# Designing a minibinder against a Nudix hydrolase

This site asks a binder to accommodate exposed arginines, histidines and aromatic rings, many on loops and strands. Burying the rings can be favorable, but covering a charged or polar group costs its hydration unless a partner is supplied. The target was a Nudix hydrolase domain-containing protein from Pseudomonadota, and the binder had 90 residues. All structures and binding effects described here were computed, not measured.

Target sequence: MQLSCGTLIINAAGQLLLCHVTGTANWDIPKGLRDPGETPLQAARRELREEAGLELDAALFRDLGEFDYRRDKRLHLFHVAAGDGLCQLDRLHCSSFFPHHRTGEATPECDGFRWASREDVRTLCWPRMAQRLLSLDW

Starting binder: QDVVDEIVKDVVKFLKKEGVEEEKVEKLKKIIEKILKENDFYGYFQRPKKKFVDKIVDYIVSMSEEISEDDEELLKEVAEKLYSRLEEAQ

Co-folded model of the target and the binder:
């Protein structure tokens, strides 16, 4: 059983922070698999730092709980209210890389960031992820 | 187009060999045709094989109520076959 940990960052307008999945038309919240020895919060904070370049105080994270996602994978999600100036899109960056399957070149997992309405989530995210995100109060 | 048709035929043959019901085979066929024609999955093909396989399985399960998480091992085999054929075709 794997655990993926992620963060819903919500701005004052009620919009969700999404990261562009490099090379695709899809967007996702900053999330990733928990490393051995991590708590879900530690994993979510690490993934937020790696995928969006955000170092946020643990006290800002509200635990939303743990959810089924697939037979061998669960989600543990947190909520962060981003007040004015807390998360400026032009200062976000991704320091998490994958090796391109053909060239081997280090390629960033995310190469763009946006604020998304609930309607945006429905069209921009993978269907299962969109269903989960839309089931939550944000 | 000819490559897409060949890949679809291979997958359908595999599913029938595994004893999958004809109605489920037809539904999976349509989903796989969609996968092969959309650039979103080409982007995931650029990632390591495990990432591609994971996303294909997730997409297939999310697209049909009749295809469940209990089919996961079968769907992983389908996704791996797709990956191999895409790799051969480039």
């Amino acid at each position: 059983m794997q655990l993926s940990c992620g963060t819903l960052i919500i701005n004052a307008a009620g919009q969700l922070l999404l990261c562009h999945v490099t090379g695709t038309a899809n967007w996702d919240i900053p999330k990733g698999l928990r490393d051995p020895g991590e708590t879900p919060l530690q994993a979510a904070r690490r993934e937020l730092r790696e995928e969006a370049g955000l170092e946020l105080d643990a006290a800002l994270f509200r635990d939303l709980g743990e959810f089924d996602y697939r037979r061998d994978k669960r989600l543990h999600l947190f909520h962060v209210a981003a007040g004015d100036g807390l998360c400026q899109l032009d200062r976000l960056h991704c320091s998490s890389f994958f090796p391109h399957h053909r060239t081997g070149e280090a390629t960033p997992e995310c190469d763009g960031f946006r604020w998304a309405s609930r309607e945006d989530v429905r069209t921009l995210c993978w269907p299962r992820m969109a269903q989960r995100l839309l089931s939550l109060d944000w | 187009q000819d490559v897409v048709d060949e890949i679809v035929k291979d997958v359908v043959k595999f599913l029938k060999k595994e004893g999958v019901e004809e109605e489920k085979v037809e539904k999976l066929k349509k989903i796989i045709e969609k996968i092969l024609k959309e650039n979103d999955f080409y982007g995931y093909f650029q990632r390591p094989k495990k990432k591609f396989v994971d996303k294909i399985v997730d997409y297939i399960v999310s697209m049909s109520e009749e295809i469940s998480e209990d089919d996961e091992e079968l769907l992983k085999e389908v996704a791996e076959k797709l990956y191999s054929r895409l790799e051969e075709a480039q």

Each mutant was built on, and compared with, the current lead, initially the starting binder. Mutated positions always belong to the binder.

## 1. Positions 47 and 69

The first mutant combined R to F at position 47 with E to S at position 69. R47 had bonded to target T22 and E109 and packed on F98; E69 had lain against target R70 and R71 and paired with R128.

The result was a predicted loss, with no reliable pose. Neither replacement could form a salt bridge, which may have contributed.

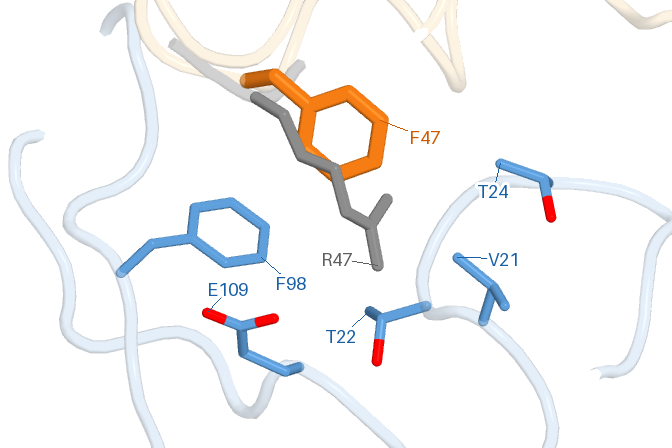
R to F at position 47 near target T22, F98 and E109, with the old side chain gray, the new one orange and target residues blue. In every panel, a dashed line is a polar contact in that particular model; the text goes by what most predictions agree on, which may be fewer bonds.

## 2. Positions 45 and 58

F to E at position 45 came with D to Y at position 58. F45 had rested on target H101, and D58 on target Y69 and R70.

A large predicted loss followed, and the binder could not be placed confidently. Removing a ring beside the histidine, or an acid beside the arginine, could have been responsible.

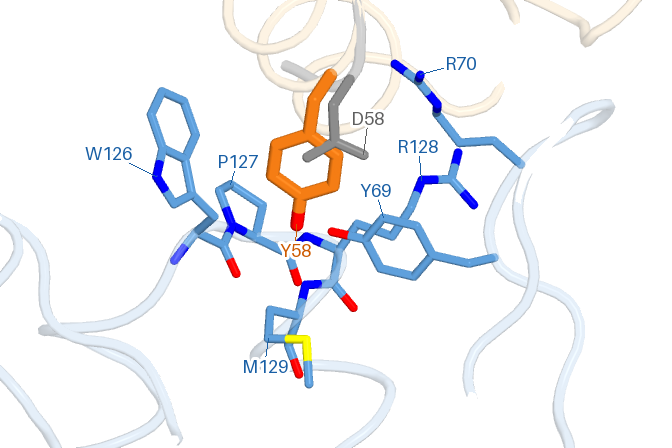
D to Y at position 58, overlaid on the earlier pose, near target Y69, R70 and W126.

## 3. Positions 45 and 46

The mutations were F to N at position 45 and Q to E at position 46. Both original residues had packed on target H101 and bonded to it through their backbones; Q46 also touched H100.

This pair gave a predicted loss and an uncertain pose. Polar replacements for F45 had now fared poorly twice, suggesting that its ring mattered, though neither was tested alone.

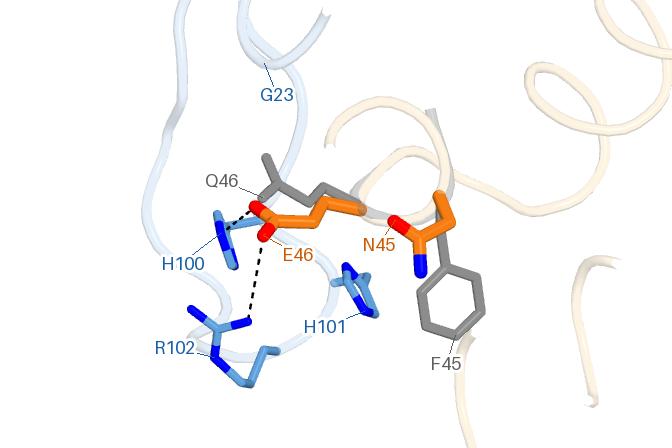
F to N at position 45 and Q to E at position 46, near target H100 and H101.

## 4. Positions 46 and 72

Q to I at position 46, against the target's histidines, accompanied E to A at position 72, where the glutamate had sat near the like-charged target D72.

Predicted binding was essentially unchanged, and the current lead stayed. I46 packed on target T22, F98 and H100 and kept the backbone bond to H101, while A72 made no lasting contact. Lost contacts with target V21, A25 and W126 may have offset any benefit.

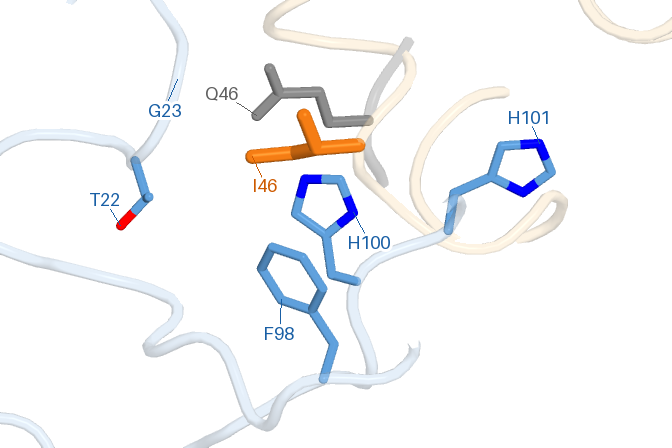
Q to I at position 46 among target T22, F98, H100 and H101.

## 5. Positions 54 and 57

This mutant carried D to E at position 54 and V to Y at position 57. D54 had formed salt bridges with target R70 and K73, while V57 only grazed R70.

It produced a predicted loss without a dependable pose. Charge was preserved, so the longer acid or the bulkier ring may have fitted poorly.

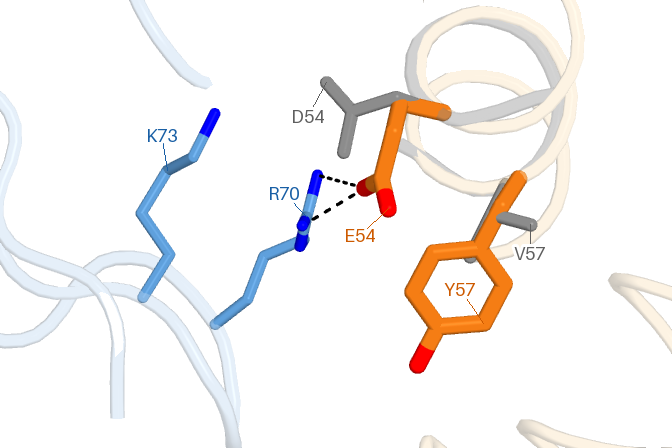
D to E at position 54 and V to Y at position 57, beside target R70 and K73.

## 6. Positions 69 and 90

E to Q at position 69 was paired with Q to D at position 90. E69 had bridged to target R128, and Q90 had brushed target H101 and R102.

The prediction hardly moved, and neither mutation was kept. Q69 still packed on target R70 and R71 but lost the salt bridge, while D90 gained one with target R102, possibly an even trade.

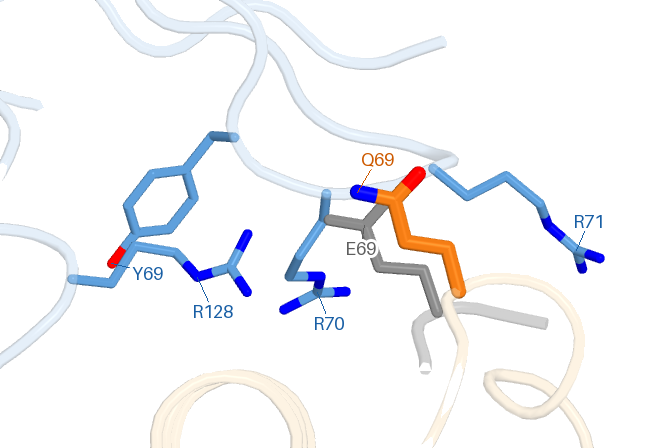
E to Q at position 69 near target R70, R71 and R128.

## 7. Positions 46 and 62

Here Q to T at position 46 joined S to E at position 62. Q46 had lain along target H100 and H101, and S62 against target R128.

A predicted loss resulted, with the binding mode unresolved. An acid near an arginine looks attractive, but glutamate may have had the wrong reach, or threonine may have covered the histidines poorly.

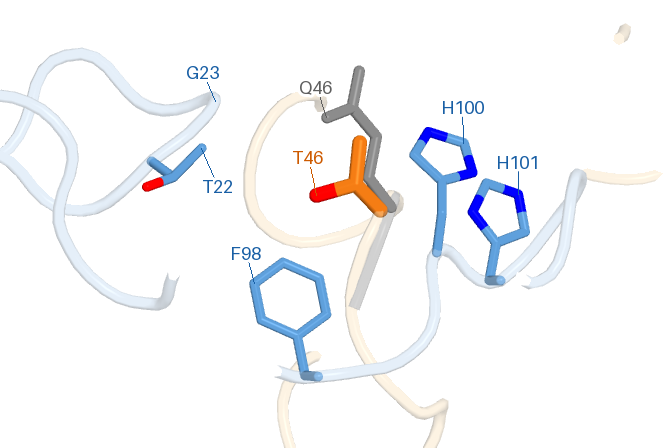
Q to T at position 46 near target F98, H100 and H101.

## 8. Positions 40 and 61

The mutations were D to F at position 40 and V to D at position 61. D40 had hydrogen-bonded to the backbone of target A25, and V61 had packed on target R128.

Predicted binding stayed level, so the current lead remained. D61 formed salt bridges with target R71 and R128, but F40 merely skimmed target T24. The new ion pairs perhaps just compensated for the lost contacts.

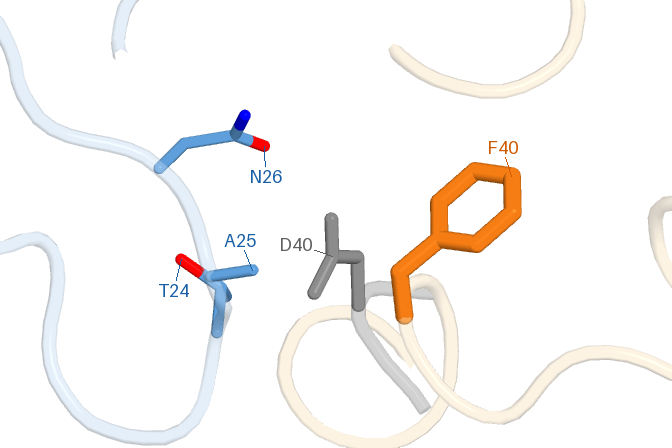
D to F at position 40 beside target T24, A25 and N26.

## 9. Positions 43 and 46

G to H at position 43 was combined with Q to F at position 46. G43 had lightly touched target G23 and T24, and Q46 had engaged target H100 and H101.

The mutant showed a predicted loss and no trustworthy pose. Adding rings so close together may have crowded the target's loops.

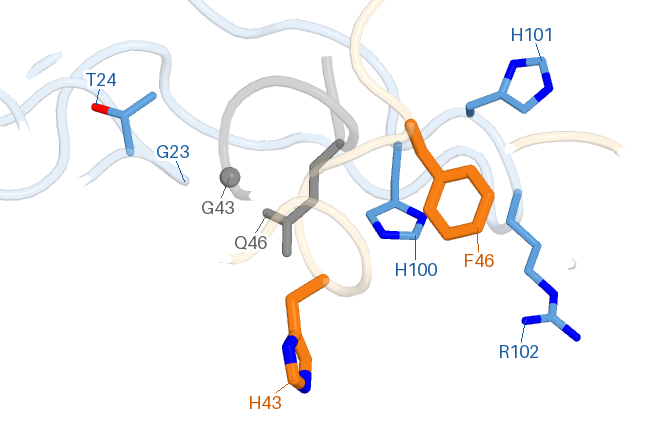
G to H at position 43 and Q to F at position 46, near target G23, T24 and H101.

## 10. Positions 47 and 61

R to Y at position 47 came with V to L at position 61. R47 had contacted target T22, F98 and E109, and V61 had leaned on target R128.

This brought a predicted gain, and the mutant became the current lead. Y47 gave up the salt bridge but packed on target T22 and F98 and hydrogen-bonded to the T22 backbone. L61's backbone bonded to target R128. Tyrosine's hydroxyl could explain the contrast with phenylalanine in mutant 1, although the accompanying mutations differed.

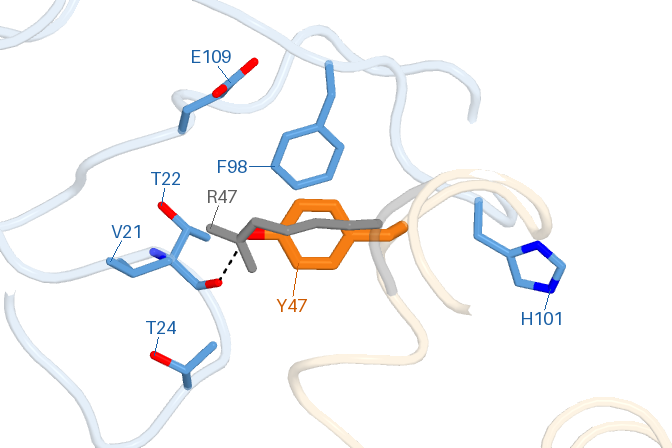
R to Y at position 47 near target T22, F98 and E109.

## 11. Positions 44 and 48

This mutant had Y to W at position 44 and P to M at position 48. Y44 had packed on target T24 and shared a backbone bond with G23; P48 had rested on target P99.

The predicted loss was large, and no convincing pose emerged. Tryptophan's shape or the loss of proline's rigidity may have unsettled this binder segment.

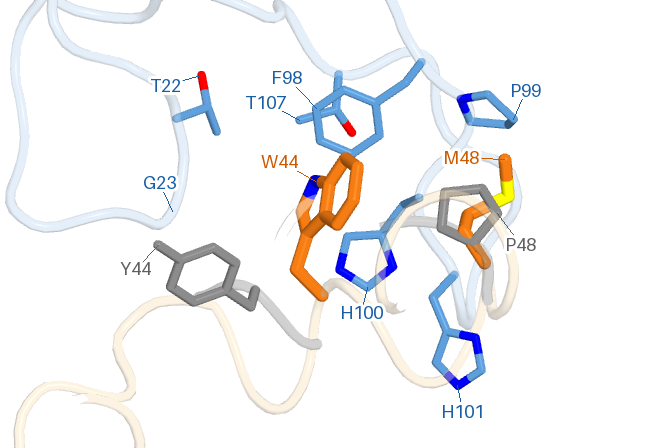
Y to W at position 44 and P to M at position 48, overlaid on the earlier pose, near target G23 and P99.

## 12. Positions 46 and 64

Q to R at position 46 accompanied S to L at position 64. Q46 had packed on target F98 and H100, while S64 was only marginally near target R128.

The pair incurred a large predicted loss, leaving the placement uncertain. A long cation may have suited the target's rings poorly here, though leucine's part could not be separated.

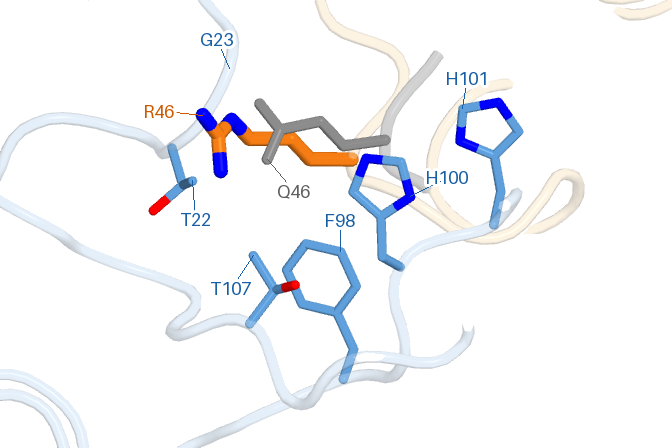
Q to R at position 46 near target F98, H100 and H101.

## 13. Positions 55 and 87

The mutations were K to M at position 55 and E to D at position 87. K55 had grazed target V21, and E87 target H101.

A predicted gain made this the current lead. M55 lightly touched target V21 and T24, D87 paired with target R102, and binder E69 bridged to target R128. The new ion pairs, or removing a charge beside the nonpolar valine, plausibly helped.

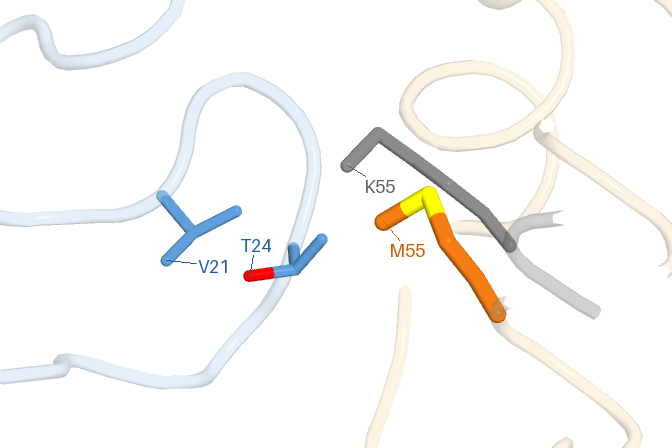
K to M at position 55 beside target V21 and T24.

## 14. Positions 40 and 44

D to E at position 40 was paired with Y to F at position 44. D40 had by now only brushed target G23, and Y44 packed on target T24.

The outcome was a predicted loss. E40 remained peripheral, while F44 kept the packing and made a backbone bond with target G23. Binder E69 lost its bridge to target R128, but the local contacts did not explain the decline.

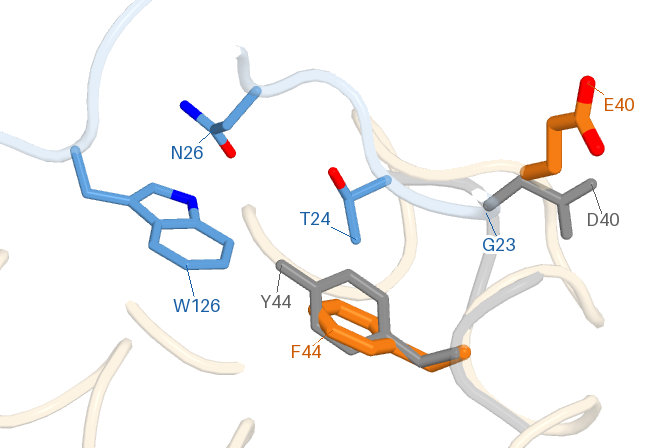
D to E at position 40 and Y to F at position 44, near target G23 and T24.

## 15. Positions 59 and 62

Y to A at position 59 came with S to D at position 62. Y59 had packed on target W126, and S62 on target P127.

Together they yielded a predicted gain and became the current lead. A59 scarcely reached W126. D62 packed on target Y69, W126 and R128, hydrogen-bonded to Y69, formed salt bridges with R70 and R128, and shared a backbone bond with R128. Removing the tyrosine may have let this short acid settle between the arginines; mutant 7 had placed a longer acid here with the tyrosine still present.

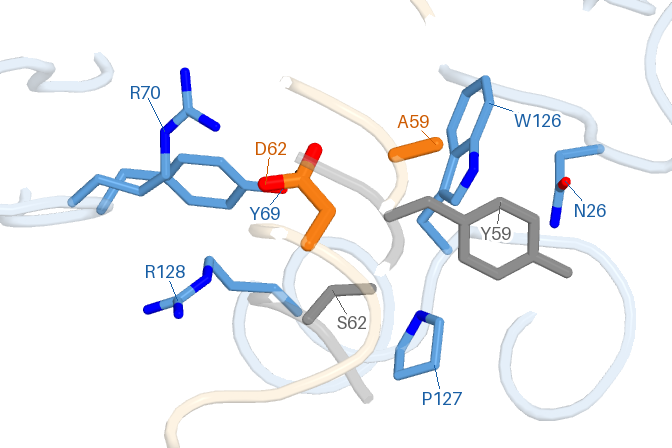
Y to A at position 59 and S to D at position 62, among target Y69, R70, W126 and R128.

## 16. Positions 44 and 83

This mutant combined Y to W at position 44 with Y to L at position 83. Y44 had contacted target G23 and T24, and Y83 had packed on and hydrogen-bonded to target H101.

It suffered a large predicted loss. W44 still touched T24 but lacked the backbone bond to G23, and L83 had no persistent target contact. Both mutations probably weakened the hold on these target loops.

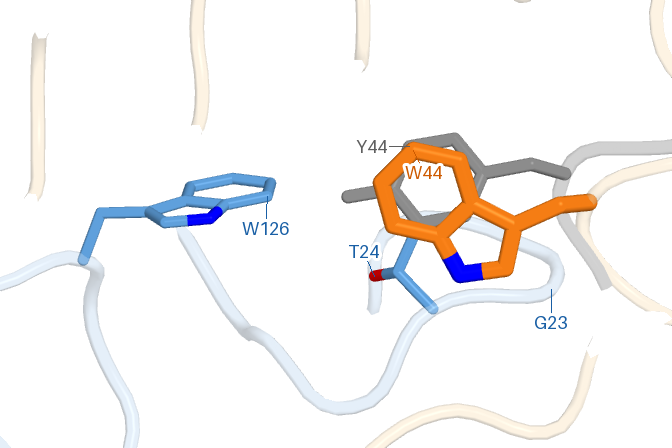
Y to W at position 44 near target G23, T24 and W126.

## 17. Positions 69 and 72

E to D at position 69 joined E to V at position 72. E69 had bridged to target R70 and bonded to the R71 backbone; E72 had no stable contact.

No clear change was predicted, and the current lead stood. D69 bonded to the backbones of target R71 and D72, but lost the salt bridge and approached D72's negative charge, effects that may have cancelled. V72 stayed unengaged.

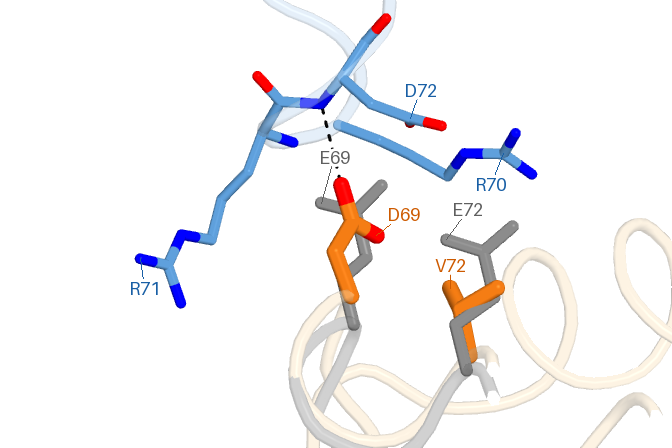
E to D at position 69 and E to V at position 72, near target R70, R71 and D72.

## The final design

Mutant 15 was the best overall, with a confidently modelled interface and a large predicted gain over the start. It carried Y47, M55, A59, L61, D62 and D87.

Final binder: QDVVDEIVKDVVKFLKKEGVEEEKVEKLKKIIEKILKENDFYGYFQYPKKKFVDMIVDAILDMSEEISEDDEELLKEVAEKLYSRLDEAQ

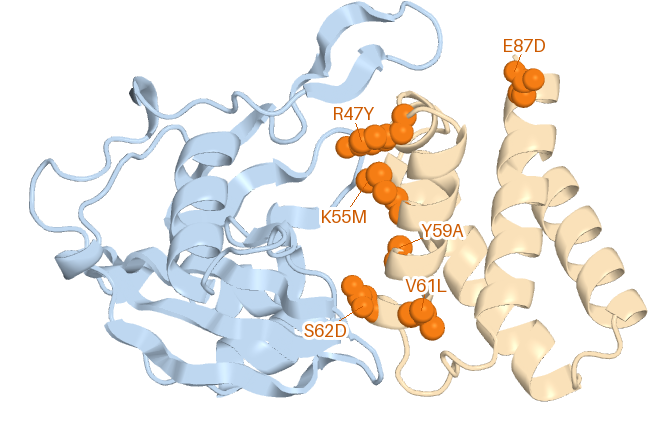
The whole final complex, with the target pale blue, the binder pale orange and side chains differing from the start as orange spheres.

## What the target wants

Against the target's loop at T22 to T24 and its stretch from F98 to H101, the predictions favored aromatic packing supported by hydrogen bonds. Binder Y44, F45, Q46, Y47, P48 and Y83 carried this patch. The tyrosines at 47 and 83 each supplied both a ring and a hydrogen bond, while position 46 suited glutamine and tolerated isoleucine.

Against target R70, R71 and R128, the predictions favored well-placed acids: binder D58, D62, E69 and D70, with L61 packing alongside and a small residue at 59. Binder position 69 also tolerated glutamine or aspartate.

The predictions argued against replacing binder Y44, especially with tryptophan, against polar residues at 45, and against charged, aromatic or threonine side chains at 46. Extra bulk around 54 to 58 also fared poorly. Because every mutant carried two mutations, these single-position preferences remain inferences.